Reshaping a nanobody against GreA

The target is transcription elongation factor GreA from Candidatus Hepatoplasma crinochetorum: MNKKREDLNVGKDMTGEKILLTKSGYEDKKNRLKELVNIIRPQILKELKAAREQGDLSENADYDTAKNKQAKIESEIFELEDILSKVKIVDIKKSNNIQLGSIVEYQKKGERGNRKVQIVGSIEANSLLNLPQIGNDSPFAKSLLNHKKGDVVTVITPIGNYEIKIISVKN

The starting binder is a 116-residue nanobody: EVQLVESGGGLVQAGGSLRLFCAASGFTISEYTTAWLRQAPGKRREWVALITIYGGTAYADSVKDRFTISRDNAKNTVSLQMNSLKPEDTAIYFCARSSFFGQILWGQGTQVTVSS

The site centres on a GreA helix, where A71, S75 and the aromatic F78 lie among charged residues. Target L45 and L48 offer a hydrophobic patch to the binder's CDR2 loop, while a target loop around G11 meets the binder's framework. Residues are numbered sequentially along each chain, not by an antibody scheme.

Every structure and effect on binding here is a prediction model's call, not a measurement. Each variant is built on the best design so far, called the reference, and its swaps carry forward only if it becomes the new reference.

1. From what the model says, combining T33->P, Y54->G and R97->V likely weakens binding greatly. No reliable pose emerges. Glycine removes the CDR2 ring that rests on target L45, L48 and K67, a plausible cause, though the other swaps may contribute.

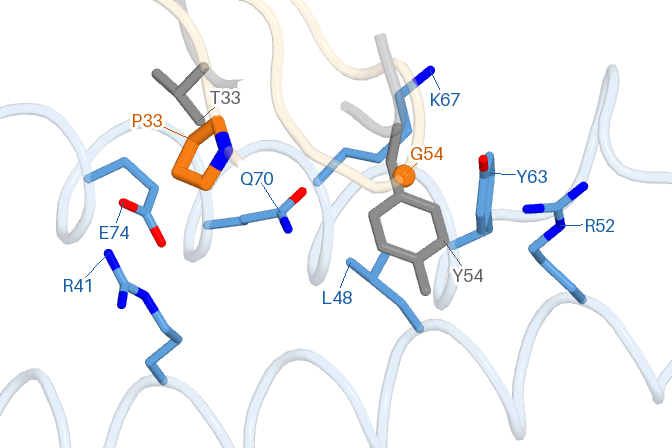
Y54->G and T33->P near target L48, K67 and E74, with old side chains gray, new ones orange and target residues blue. Here and below, any dashes link polar atoms that lie close in one sampled model; only those that persist from model to model count as bonds in the text.

2. Consider Y54->F, G56->A, A58->S and G102->L, which together tend to leave predicted binding alone. Binder F54 keeps target L45 and L48 and trades K67 for R52, while binder A56 picks up that lysine. The tyrosine hydroxyl looks dispensable.

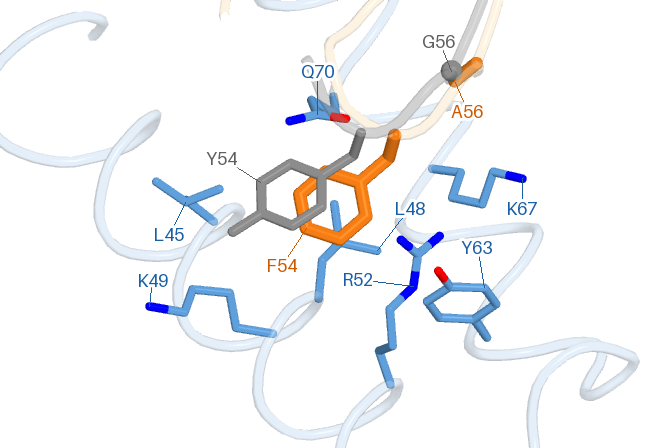
Y54->F and G56->A beside target L45, L48, R52 and K67.

3. Predicted affinity after A58->W and I104->G stands about level with the reference's. The tryptophan reaches target S75, while the CDR3 glycine gives up target F78 and E81. The pose shifts, and gains may offset losses.

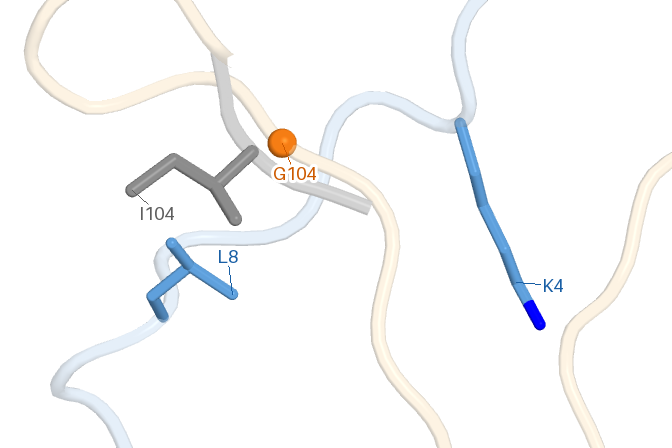
I104->G near target K4 and L8, with the old binder overlaid on the new pose.

4. With L50->V and Y54->F, the binder outperforms the reference in the model. The shorter valine exchanges target E74 and S75 for F78, a more natural partner for a hydrocarbon, and the phenylalanine adds target R52. Y54->F brings no gain in variant 2, which hints at the valine without isolating it. This becomes the reference.

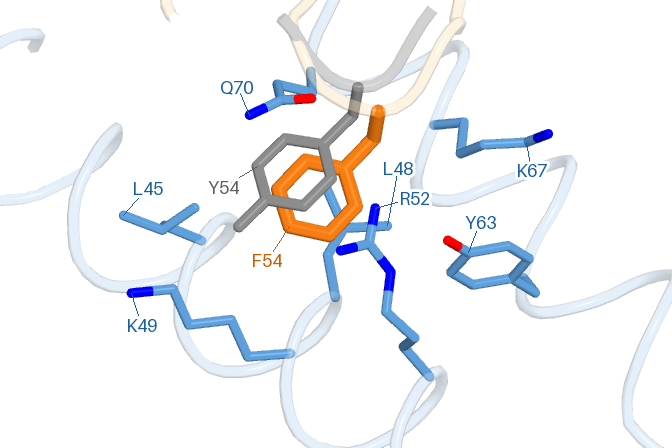
Y54->F among target L45, L48, R52 and K67.

5. For the Y59->W, A96->V, R97->M and S98->I variant, the interface is predicted to bind far worse. The model cannot place it reliably. Binder A96 and S98 sit against target F78 in the reference, so branched replacements may crowd that ring.

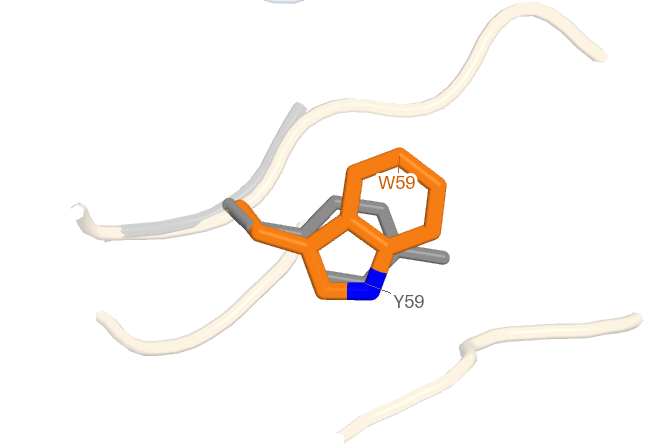
Y59->W overlaid on the reference pose, with no target residue close enough to draw.

6. The model suggests that G56->W, A58->Y, S98->F and I104->R sharply diminish binding, leaving no convincing pose. All four add bulk along the target helix, and arginine puts a charge where isoleucine covers target F78. Any could be responsible.

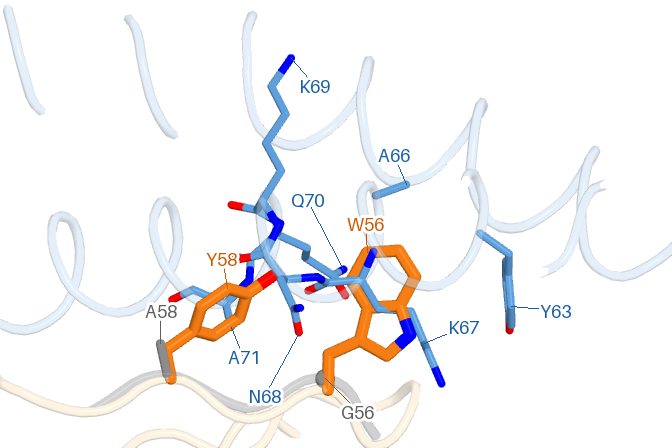
A58->Y and G56->W overlaid on the reference pose near target K67, N68 and A71.

7. Take T33->Y, A58->M and S98->I, which tend to worsen predicted binding severely. The binder's placement becomes uncertain. Its T33 and S98 both touch target F78 in the reference, and larger side chains may not fit there.

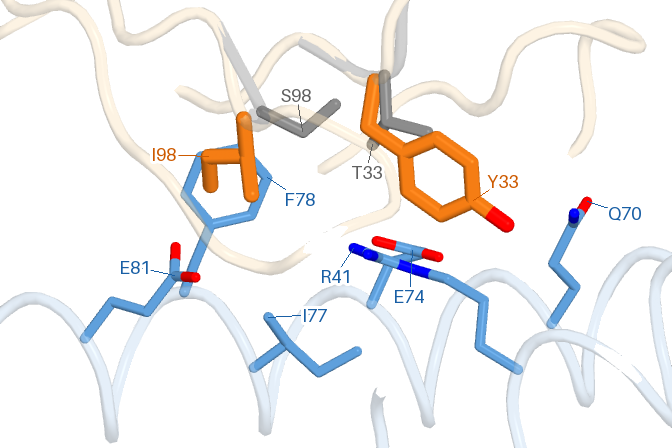
T33->Y and S98->I overlaid on the reference pose near target E74, F78 and E81.

8. Computed affinity after A58->W, S99->A and L105->M stands above the reference's. The broad tryptophan ring spans target A71, K72 and now S75, and binder W47 gains target F78 and D82, although hydrogen bonds to the target backbone at G11 and M14 disappear. The other two swaps add no contacts, yet A58->W brings no net gain in variant 3, so credit stays shared. This becomes the reference.

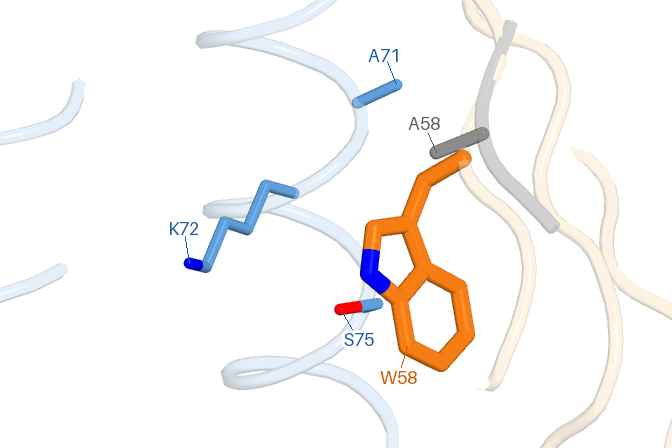
A58->W beside target A71, K72 and S75.

9. Given A35->S and G56->T, the modelled binder falls far below the reference, with no dependable pose. Serine brings a hydroxyl against the nonpolar ring of target F78, while threonine adds a branch where glycine skims target K67, N68 and A71. Either could be costly.

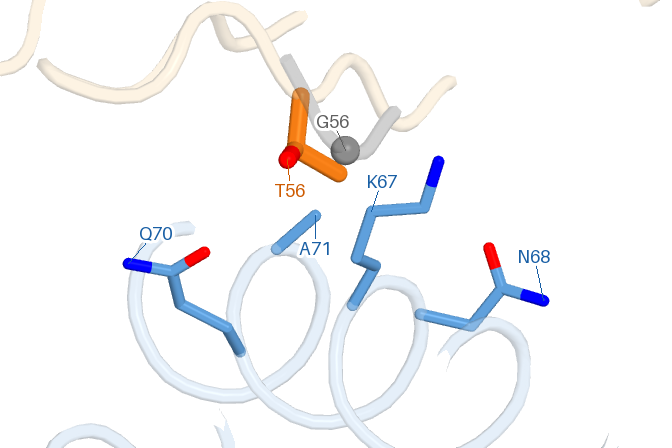
G56->T near target K67, N68 and A71.

10. With T52->K, G56->Q, T57->L and S98->I, the interface is expected to bind much worse. No trustworthy complex appears. Binder T52 hydrogen-bonds to target Q70 in the reference, a short link that a long lysine may be unable to keep, though three other swaps cloud the cause.

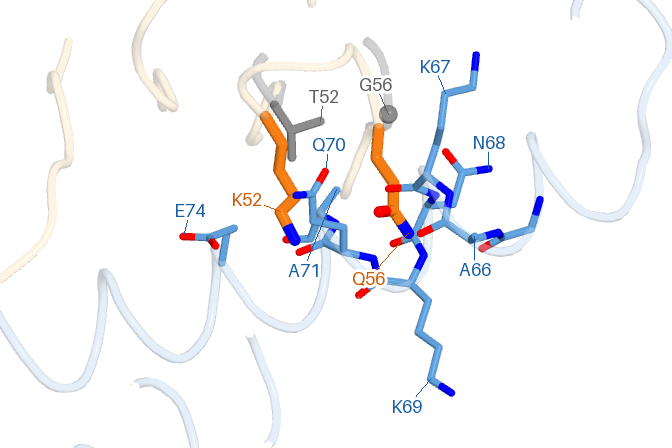
T52->K and G56->Q overlaid on the reference pose near target N68, Q70 and A71.

11. According to the model, Y32->R, S98->D, F100->S and I104->G likely enhance binding. The new residues hardly touch GreA, so their contacts do not explain it. The pose shifts: binder R45 regains its hydrogen bond to the target G11 backbone, and binder V50 meets target F78 again. Trimming CDR3 may allow this settling. This becomes the reference.

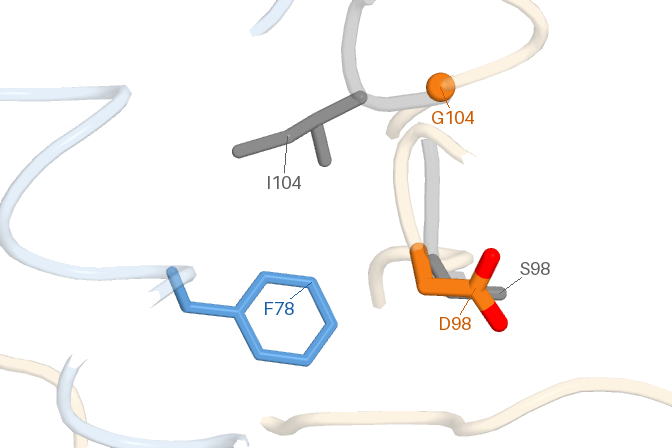
I104->G and S98->D near target F78, with the old binder overlaid on the new pose.

12. Consider V50->L, W58->T, Q103->S and G104->P, which tend to make predicted binding much worse. In a shifted pose, leucine loses target F78, threonine loses target K72 and S75, and binder R45 lets go of target G11. Thinner coverage of the helix may be part of the cost.

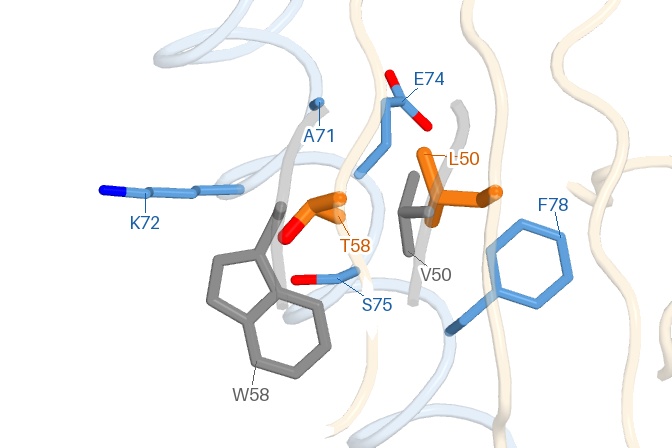
V50->L and W58->T beside target A71, K72, S75 and F78.

13. Expected affinity after A96->W and G102->T stands far below the reference's, and the pose is unresolved. Binder A96 lies at the edge of target F78, probably with too little room for tryptophan. Losing the glycine may also restrict CDR3.

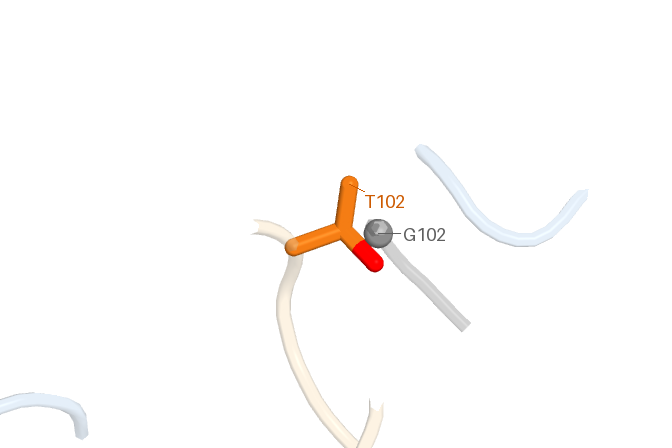
G102->T overlaid on the reference pose, with no target residue close enough to draw.

14. Carrying A35->L and T57->D, the binder is predicted to underperform the reference by a wide margin. Leucine still touches target F78, and aspartate keeps the backbone hydrogen bond to target N68. But the pose moves, parting binder T33 from target F78 and binder W47 from target D82. The larger leucine may act as a wedge.

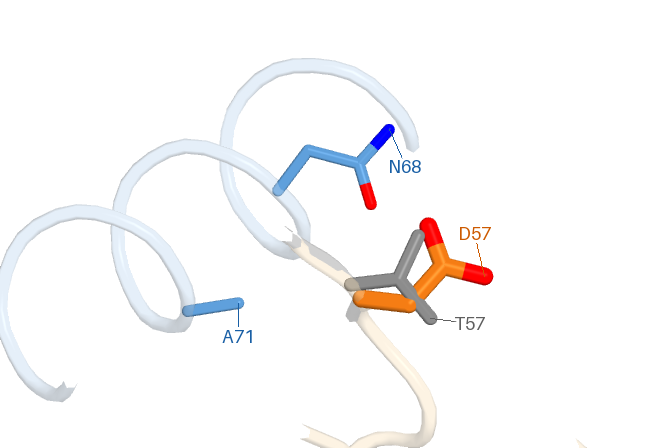
T57->D beside target N68 and A71.

15. For the T33->K, A35->I, G56->R and A99->T variant, modelled binding is far worse, with no credible pose. Lysine might seem to suit nearby target E74, but the first three swaps all enlarge small residues facing the helix, suggesting crowding.

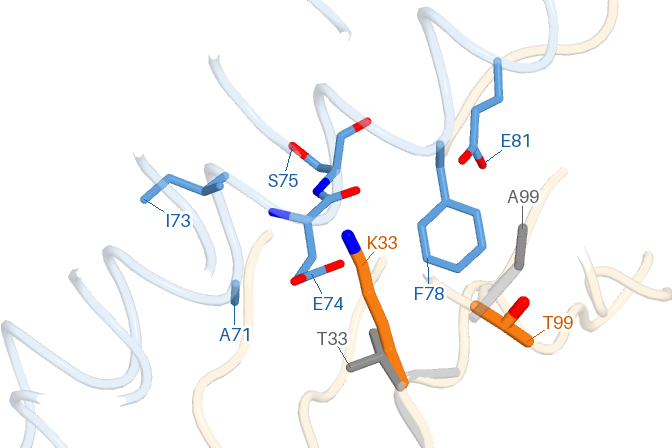
T33->K and A99->T overlaid on the reference pose near target E74, F78 and E81.

16. From what the model says, F54->L, G56->V and A99->V likely diminish binding greatly. The binder finds no clear position. Its F54 contacts target L45, L48, K49, R52 and K67 in the reference; leucine may not span that patch, and valine may crowd the helix from binder position 56.

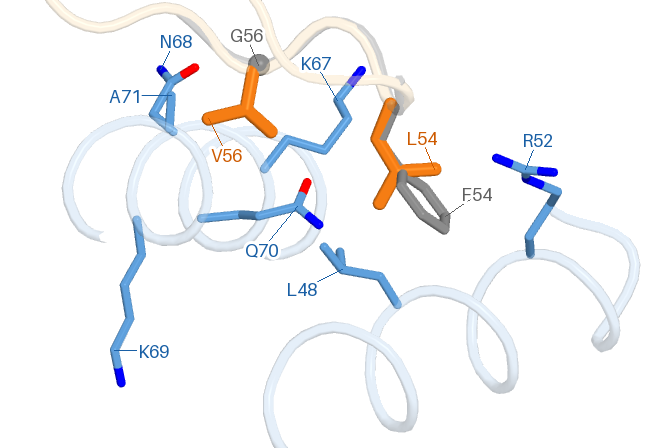
F54->L and G56->V overlaid on the reference pose near target L48, R52 and K67.

17. Take F54->V, G56->A, G102->D and G104->L, which tend to cut predicted binding steeply and yield no reliable pose. G56->A is tolerated in variant 2, so suspicion falls more on the CDR3 swaps or the missing ring beside target L45 and L48.

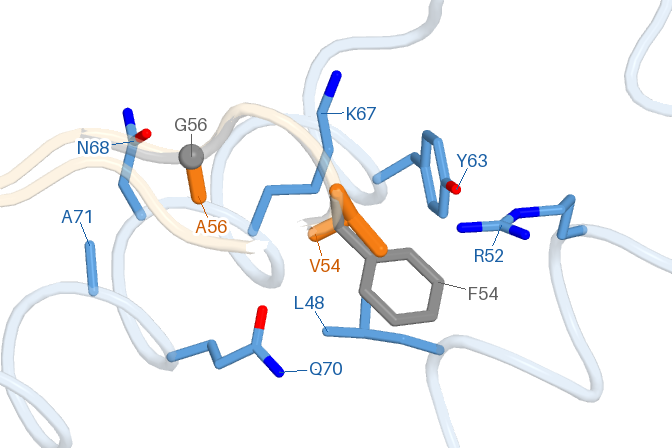
F54->V and G56->A overlaid on the reference pose near target L48, R52 and K67.

The best design is variant 11, which accumulates Y32->R, L50->V, Y54->F, A58->W, S98->D, S99->A, F100->S, I104->G and L105->M. It is predicted to bind far better than the start, with moderate confidence in the modelled interface.

Its sequence is: EVQLVESGGGLVQAGGSLRLFCAASGFTISERTTAWLRQAPGKRREWVAVITIFGGTWYADSVKDRFTISRDNAKNTVSLQMNSLKPEDTAIYFCARDASFGQGMWGQGTQVTVSS

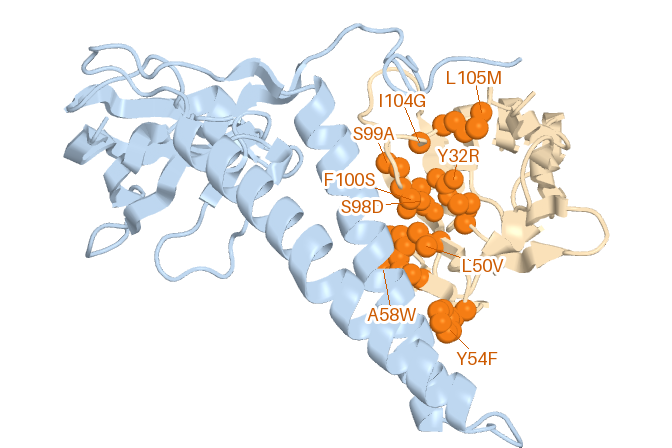
The final complex, with GreA pale blue, the binder pale orange and side chains that differ from the start as orange spheres.

The predictions favor a binder that surrounds target F78 with compact side chains, T33, A35 and V50, alongside framework W47. In CDR2 they favor an aromatic ring at 54 for the target's L45 and L48 patch, and tryptophan at 58 across target A71, K72 and S75. Polar links complete the interface: binder T52 to target Q70, the binder T57 backbone to target N68, binder Q39 to target D13, and binder R45 to target G11 and D82.

They disfavor losing the ring at binder position 54, replacing binder T33 or A35, going beyond alanine at 56, and placing bulky hydrophobic residues at 96 or 98. These lessons are inferred from combined swaps, but they point the same way: large rings at 54 and 58, with small side chains where the binder lies close against the helix.